Side-chain edits in a minibinder designed against ribonuclease VapC

The site on VapC, a ribonuclease from Actinomycetota, posed a problem of mixed chemistry. Its largely helical surface placed small and aliphatic side chains among acidic and basic ones, so a binder had to cover nonpolar ground while accommodating both kinds of charge. All structures and binding effects described here came from computation, and none was measured.

Target sequence: MGGHEARTTGHARRSRDVTLDRALLDTAVFVYAVGADHPYRDPCRALLDPDALDAYGGEASVQAIQELLHQRTRRTSDRRAAADTALAMAELCPLHDLTTADLRRGLRLFQQHASLNGRDALHAATALNRGIPTIISPDPDLDHIDGLQRVDPIAAARMLHEP

Starting binder, 86 residues: MSKKKSKKEIREERLIELIREQAKERANEDPERSEALLYLFDLYDEIKASGESLSEFFAVLLGLLFGASKEDFEEYEELKKKYKKR

Structure prediction before any mutation:
């Protein structure tokens, strides 16, 4: 009764077989990493460690950095600190431009998925247009997009620490 | 001549240089944090030359960058002591 598939002693093949291989980081990963204490803060900080980013293939878009700048500006009311943070985050991993093709695909995704907001639609389109199979995001609204798998930041960080 | 730096190393060096300039620009506003960040640049080259992992260095760097709590400064002081034998 299927005992072979699931329970060959826990760690047998799960971590290695389901390793992250190229993942787009949602804006939320950056926001939680620079934010106040929160269950997502330390997992997101771990995901932004440069060695970790290189190992799992973490990437981001200029859109995520712009959204981070906006959030930090509103949160701190300190334009220079917000820009300093965004500039530093932009150097952590490969950074993709936002193109007209990304916009067009994102608008179609927005039309197709009633719960998907416009910003998330553009993130999904950015990943899809570049063949990135995974988006790391706490938002389950990204769960049902063909060709894209969402991984929660806590789950993703746990994959980094598997022996 | 032929420097075979990985893309990861290039990004790391850009990050370090960016934070150096930011720390200099904010030295009057936050001198303790700026001094710590600037000292970390001396450590980066030393740790890299020693062949040791940069993981602890980047954990300290990101902690100082993101909010610089008392705990973050304590971790900085421990890292500093580790390499202070010079």
């Amino acid at each position: 009764m299927g005992g072979h598939e699931a329970r060959t002693t826990g760690h047998a093949r799960r971590s290695r077989d389901v390793t992250l291989d190229r993942a787009l980081l949602d804006t939320a990963v950056f926001v939680y990493a620079v934010g106040a204490d929160h269950p997502y803060r330390d997992p997101c900080r771990a995901l932004l460690d440069p060695d970790a980013l290189d190992a799992y293939g973490g990437e981001a878009s200029v859109q995520a950095i712009q959204e981070l700048l906006h959030q930090r500006t509103r949160r701190t009311s300190d334009r220079r600190a917000a820009a300093d943070t965004a500039l530093a985050m932009a150097e952590l991993c490969p950074l993709h431009d936002l193109t007209t093709a990304d916009l067009r695909r994102g608008l179609r995704l927005f039309q197709q998925h009633a719960s998907l907001n416009g910003r998330d639609a553009l993130h999904a389109a950015t990943a899809l247009n570049r063949g990135i199979p995974t988006i790391i995001s706490p938002d389950p609204d990204l769960d049902h997009i063909d060709g894209l798998q969402r991984v929660d930041p806590i789950a993703a960080a746990r994959m980094l620490h598997e022996p | 001549m032929s420097k075979k730096k990985s893309k990861k190393e290039i990004r790391e060096e850009r990050l370090i240089e960016l934070i150096r300039e930011q720390a200099k620009e904010r030295a009057n506003e936050d001198p303790e944090r700026s001094e710590a960040l600037l000292y970390l640049f001396d450590l980066y080259d030393e740790i890299k030359a020693s062949g040791e992992s940069l993981s602890e260095f980047f954990a300290v760097l990101l902690g100082l960058l993101f909010g610089a709590s008392k705990e973050d400064f304590e971790e900085y002081e421990e890292l500093k002591k580790k390499y202070k034998k010079r």

The starting binder met the target through helices 1 and 3. Each variant was made from, and compared with, the best design up to that point, called the parent. All edits were in the binder.

Variant 1. Glu12 to Val was combined with Ser55 to Thr. Glu12 had lain near the like charge of target Asp51, and Ser55 had grazed target Asp49 and Asp51. Predicted binding was much stronger, and this variant became the parent. Val12 rested against target Pro50, while Thr55 stayed peripheral. Trading a repulsion for a nonpolar contact was the likeliest explanation, although the edits were not tested separately.

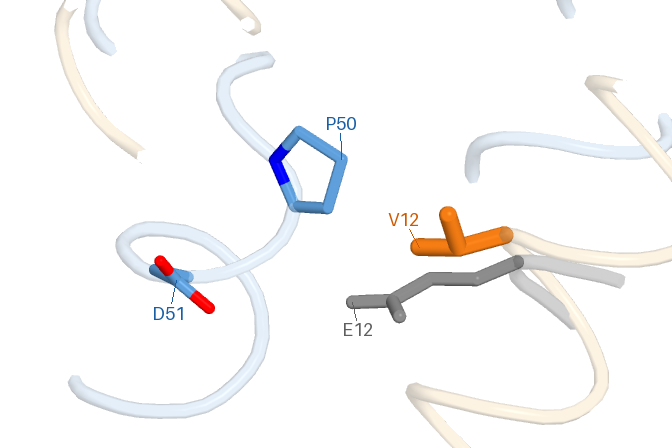
Glu12 to Val near target Pro50 and Asp51, with the old side chain gray, the new one orange and target residues blue. In every panel, a dashed line is a polar contact in that particular model; a bond that most other predictions lack is treated as absent in the text.

Variant 2. Glu17, which had no lasting target contact, was changed to Ala, and Leu62, which touched target Leu48, to Met. The pair was predicted to improve binding and was carried forward. Ala17 remained free, but Met62 reached target Ala33, Arg45 and Met89, and binder Thr55 gained a hydrogen bond to target Asp49. The longer, flexible methionine probably fitted this patch better than branched leucine.

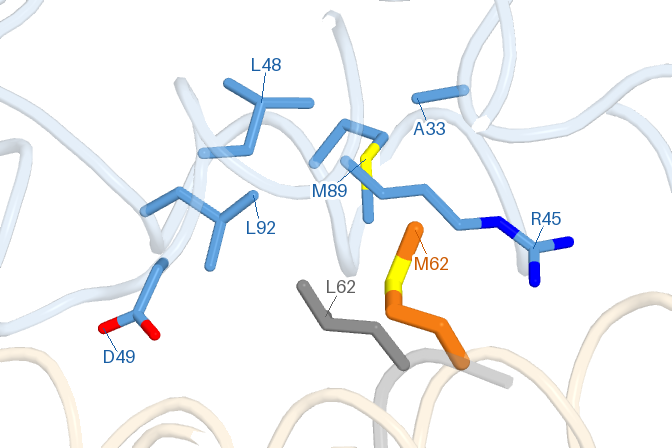
Leu62 to Met among target Ala33, Arg45, Leu48 and Met89.

Variant 3. The edits were Arg11 to Trp, Leu15 to His and Phe66 to Tyr. On the target, Arg11 had contacted Cys93 and Pro94, Leu15 had met Ala88 and Glu91, and Phe66 had covered Val34, Thr85 and Met89. Together they were expected to hurt greatly. The binder shifted, with Trp11 moving to target Ala88 and Leu92 and His15 hydrogen-bonding to target Glu91. Tyr66 kept the old contacts, but binder Val12 left target Pro50, suggesting that the helix 1 edits had disturbed the fit.

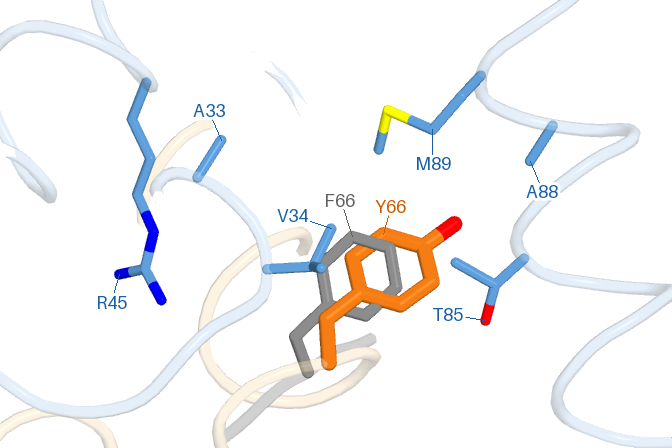
Phe66 to Tyr beside target Val34, Thr85 and Met89.

Variant 4. Asp30 to Asn, in a loop, was paired with Lys48 to Pro, in helix 2. Neither original residue had a steady partner on the target. Predicted binding was weaker. The replacements made no contact either, so the interface offered little explanation, though proline may have strained its helix.

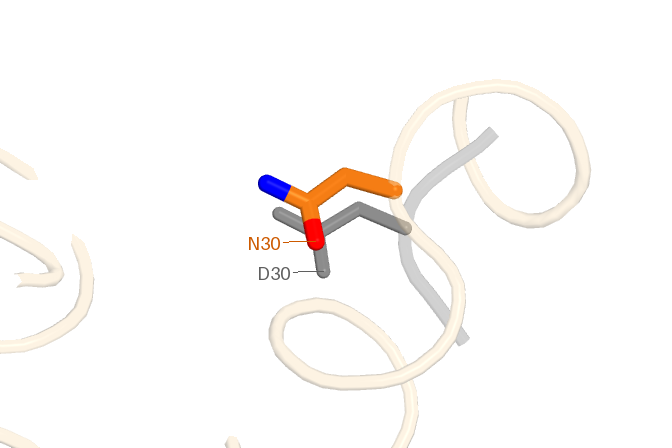
Asp30 to Asn, with no target residue close enough to be drawn.

Variant 5. Arg26 to Tyr was combined with Gly63 to Trp. Arg26 had leaned on target Arg80 despite their shared charge, and Gly63 had only brushed target Arg45. The combination was predicted to impair binding. Tyr26 scarcely reached target Asp84, and Trp63 still only brushed the arginine. Two large rings thus added almost no interface, but which was responsible remained unclear.

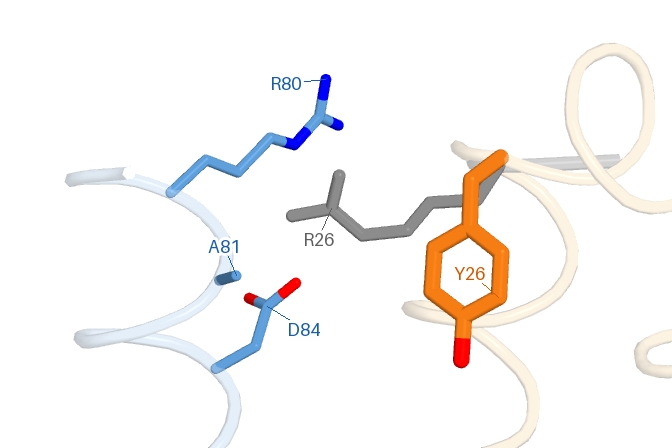
Arg26 to Tyr near target Arg80, Ala81 and Asp84.

Variant 6. Val12, which lay on target Pro50, was changed to Arg, and Phe66, on target Val34, Thr85 and Met89, to Val. Predicted binding was far weaker. Arg12 formed a salt bridge with target Asp51, but Val66 reached only target Val34. An exposed ion pair probably could not repay the loss of nonpolar coverage at both positions.

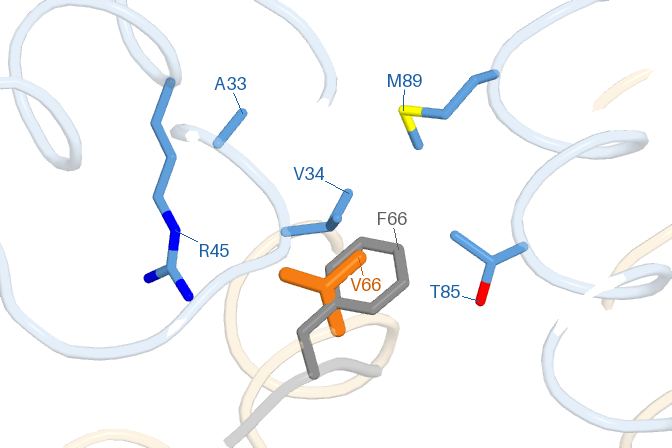
Phe66 to Val, shown with target Val34, Thr85 and Met89.

Variant 7. Lys7 to Glu, Leu65 to Tyr and Gly67 to Asp altered positions that had no regular target contact. Predicted binding was about the same, and the parent was retained. Tyr65 hydrogen-bonded to the backbone of target Asp84 and touched target Ala88, while Asp67 formed salt bridges with target Arg41 and Arg45. Glu7 stayed free. Binder Arg14 lost its salt bridge to target Glu91, which may have offset the gains.

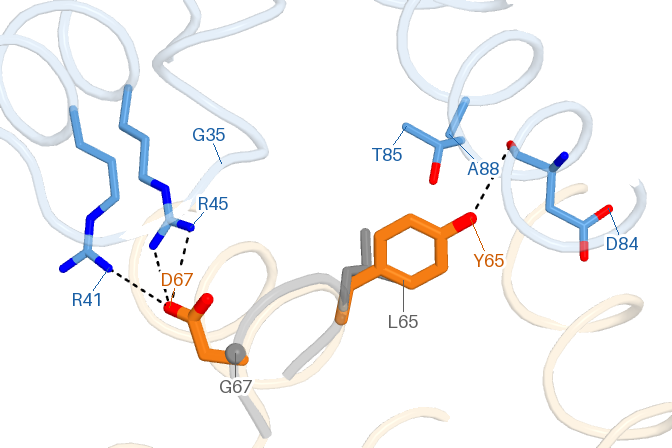
Gly67 to Asp and Leu65 to Tyr, with target Arg41, Arg45, Asp84 and Ala88.

Variant 8. Arg11 to Ala was paired with Leu18 to Val. Arg11 had extended to target Cys93 and Pro94, and Leu18 to target Leu87 and Ala88. These edits were expected to hurt substantially. Ala11 instead touched target Pro50, Val18 touched target Glu91, and binder Gln22 lost its hydrogen bond to the backbone of target Asp84. The shorter side chains apparently left helix 1 less well supported.

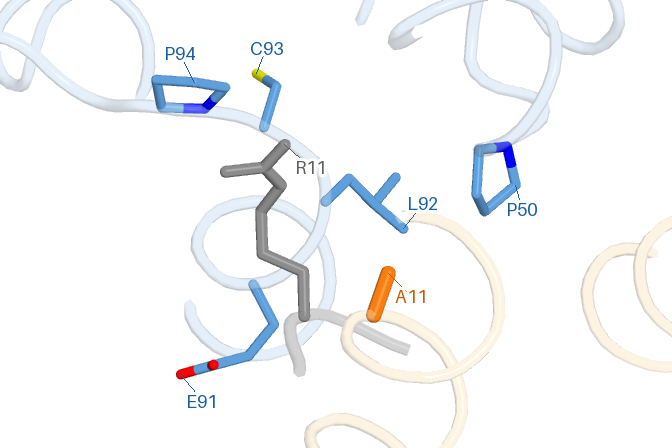
Arg11 to Ala near target Pro50, Cys93 and Pro94.

Variant 9. The edits were Arg14 to Lys, Leu18 to Met and Arg26 to Asp. On the target, these residues had respectively paired with Glu91, covered Leu87 and Ala88, and leaned on Arg80. Predicted binding was weaker. Lys14 hardly reached target Glu91, and Met18 left target Ala88. Asp26 formed a salt bridge with target Arg80 but lay near target Asp84, and binder Glu29 lost its own bridge to the arginine. The charge reversal seemed to exchange one repulsion for another.

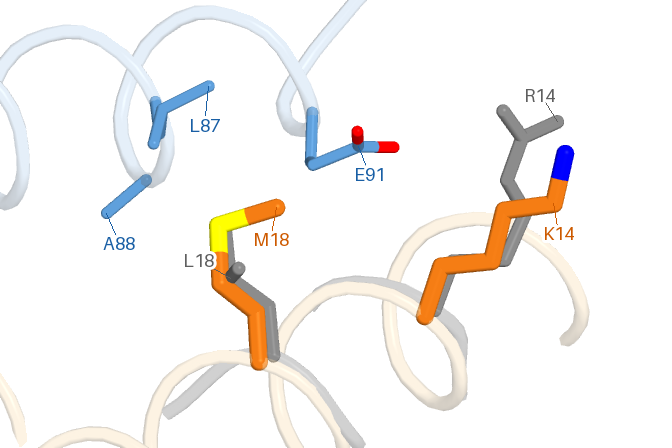
Leu18 to Met and Arg14 to Lys beside target Leu87, Ala88 and Glu91.

Variant 10. Lys8 to Tyr, Gln22 to Arg and Gly63 to Ala were made together. Lys8 had formed a salt bridge with target Asp51 and touched target Pro50 and Asp54. Gln22 had hydrogen-bonded to the backbone of target Asp84, and Gly63 had skimmed target Arg45. The set was predicted to impair binding severely. Tyr8 replaced the salt bridge with a hydrogen bond, Arg22 did the reverse, and Ala63 remained marginal. The original polar pairings may have suited the geometry better.

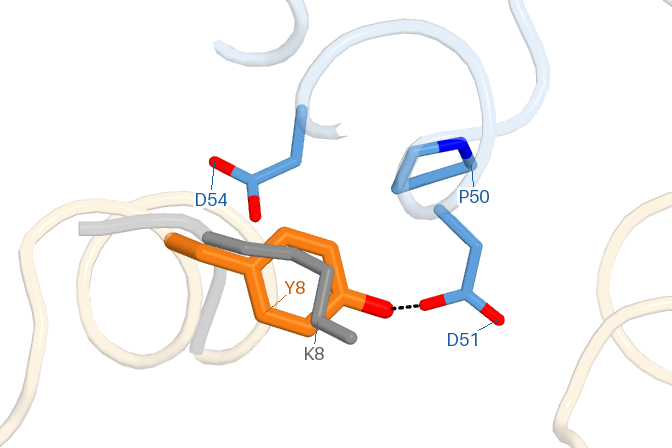
Lys8 to Tyr near target Pro50, Asp51 and Asp54.

Variant 11. Arg11, next to target Cys93 and Pro94, was changed to Tyr, and Arg26, next to target Arg80, to Gln. Predicted binding was much weaker. Gln26 hydrogen-bonded to target Asp84, while Tyr11 turned toward target Pro50, Ala88, Glu91 and Leu92. The binder shifted and Val12 lost its contact, as in variant 3, which suggested that a ring at position 11 displaced helix 1.

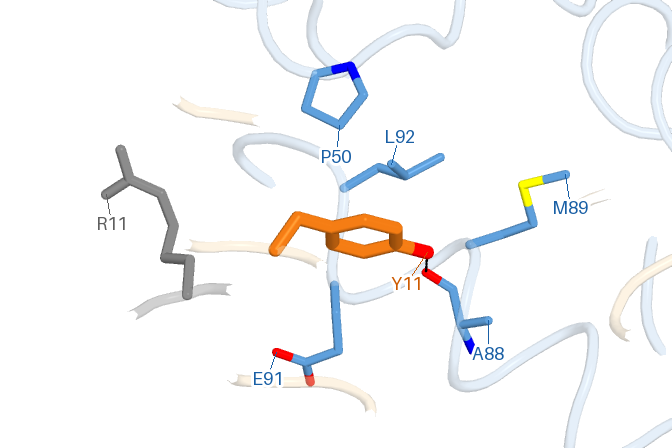
Arg11 to Tyr near target Pro50, Ala88, Glu91 and Leu92, with the old binder laid onto the new pose.

Variant 12. Glu29 to Tyr was combined with Ser53 to His. Glu29 had formed a salt bridge with target Arg80, whereas Ser53 had only grazed target Asp51. The pair was expected to hurt. Both new residues made minimal contact. Binder Glu25 took over the pairing with the arginine but apparently did not compensate fully, and binder Arg14 also lost its bridge to target Glu91.

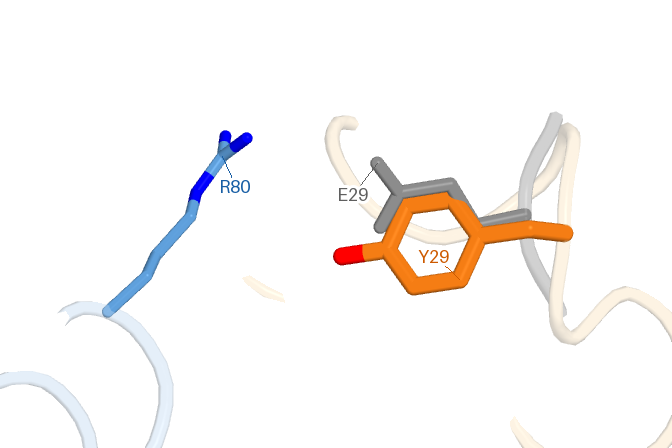
Glu29 to Tyr beside target Arg80.

Variant 13. Gln22, the backbone partner of target Asp84, was changed to Leu, and Met62, set against target Ala33, Arg45 and Met89, to Trp. The edits were predicted to impair binding markedly. Leu22 still touched the aspartate but could not supply the hydrogen bond. Trp62 lay on target Met89 and Leu92, probably too bulky to follow methionine's path. Either loss could have contributed.

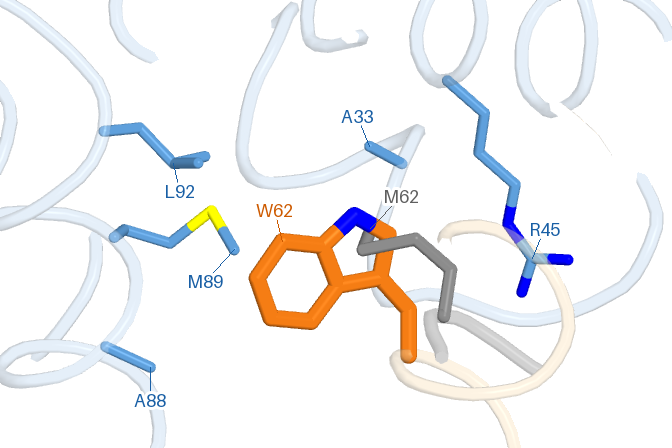
Met62 to Trp among target Ala33, Arg45, Met89 and Leu92.

Variant 14. Lys8 to Gln was paired with Phe66 to Ile. Lys8 had bridged to target Asp51, and Phe66 had spanned target Val34, Thr85 and Met89. Predicted binding was far weaker. Gln8 offered the aspartate only a neutral hydrogen bond, and Ile66, like valine before it, reached only target Val34. Branched aliphatic residues seemed unable to cover the same area as the ring.

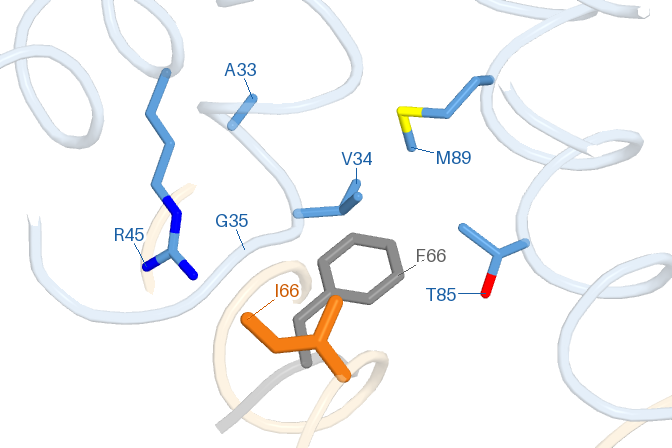
Phe66 to Ile near target Val34, Thr85 and Met89.

Variant 15. The edits were Lys4 to Glu, Asp45 to Pro and Gly67 to Asp, all at positions without a steady target partner. They were expected to help, and this variant became the parent. Only Asp67 engaged the target, pairing with its Arg41 and Arg45. Binder Leu15 also gained contact with target Leu92, and binder Ile19 with target Ala88. The salt bridges plausibly contributed, but they had brought no net gain in variant 7, so the accompanying edits probably mattered too.

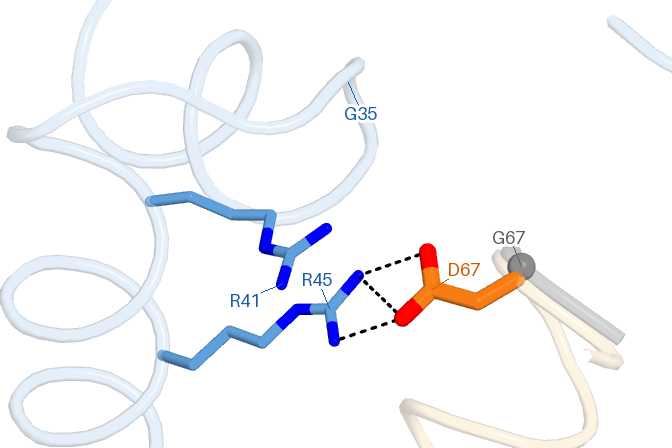
Gly67 to Asp near target Gly35, Arg41 and Arg45.

Variant 16. Gln22 to Val, Leu54 to Pro and Gly63 to Ala were combined. Gln22 had bonded to the backbone of target Asp84, Leu54 had hydrogen-bonded through its own backbone to target Asp51, and Gly63 had brushed target Arg45. Predicted binding was much weaker. Val22 and Pro54 still touched their partners, and Ala63 changed little, but both hydrogen bonds disappeared. Valine has no polar side chain and proline no backbone NH, which likely explained the losses.

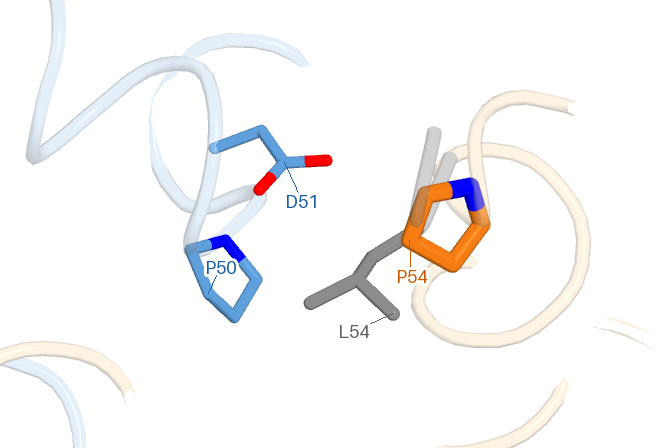
Leu54 to Pro beside target Pro50 and Asp51.

Variant 17. Glu25, in faint contact with target Arg80, was changed to Gly, and Glu46, which had no stable contact, to Ala. Predicted binding was essentially unchanged, and neither edit was kept. The backbone of Gly25 hydrogen-bonded to the arginine, while Ala46 stayed free. Both glutamates appeared dispensable.

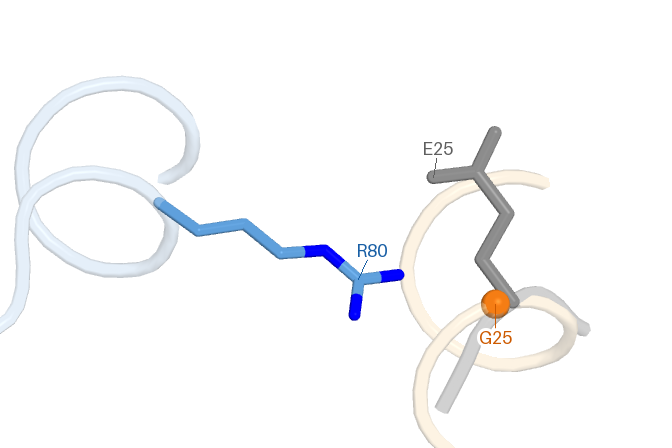
Glu25 to Gly near target Arg80.

Variant 18. Glu25 to Gly was combined with Arg26 to Met and Leu65 to Tyr. Glu25 had grazed target Arg80, Arg26 had rested on it, and Leu65 had lacked a partner. The set was expected to make little difference, and the parent stood. Gly25 and Met26 made no lasting contact, while Tyr65 again engaged target Asp84 and Ala88. Arg26 therefore seemed replaceable, unless the tyrosine had masked its loss.

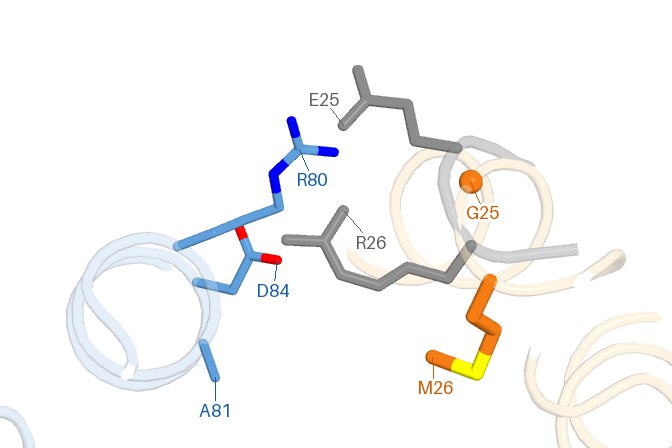
Arg26 to Met and Glu25 to Gly near target Arg80, Ala81 and Asp84.

Variant 15 was the best design overall, with a confidently modelled interface and much stronger predicted binding than the start. It carried Lys4 to Glu, Glu12 to Val, Glu17 to Ala, Asp45 to Pro, Ser55 to Thr, Leu62 to Met and Gly67 to Asp.

Final binder: MSKEKSKKEIRVERLIALIREQAKERANEDPERSEALLYLFDLYPEIKASGESLTEFFAVLMGLLFDASKEDFEEYEELKKKYKKR

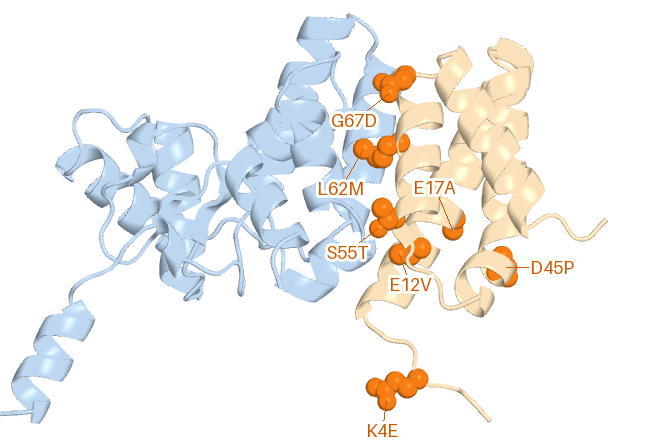
The final complex, with the target pale blue, the binder pale orange and side chains that differ from the start as orange spheres.

Although no edit was tested alone, the predictions favored nonpolar side chains of well-matched size at the center. These were Val12 on target Pro50, Leu15 and Leu18 around target Ala88, Phe58 over target Leu48 and Pro50, flexible Met62 beside target Ala33 and Met89, and the Phe66 ring across target Val34, Thr85 and Met89. Around them, the favored binder had long Arg11 reaching target Cys93 and Pro94, the Gln22 amide at the backbone of target Asp84, and Lys8 and the Leu54 backbone at target Asp51. Acidic Glu29 faced target Arg80, and Asp67 faced target Arg41 and Arg45. The predictions argued against designs with a charge at binder position 12, rings or alanine at 11, branched aliphatic residues at 66, tryptophan at 62, proline at 54, or replacements for Lys8 and Gln22.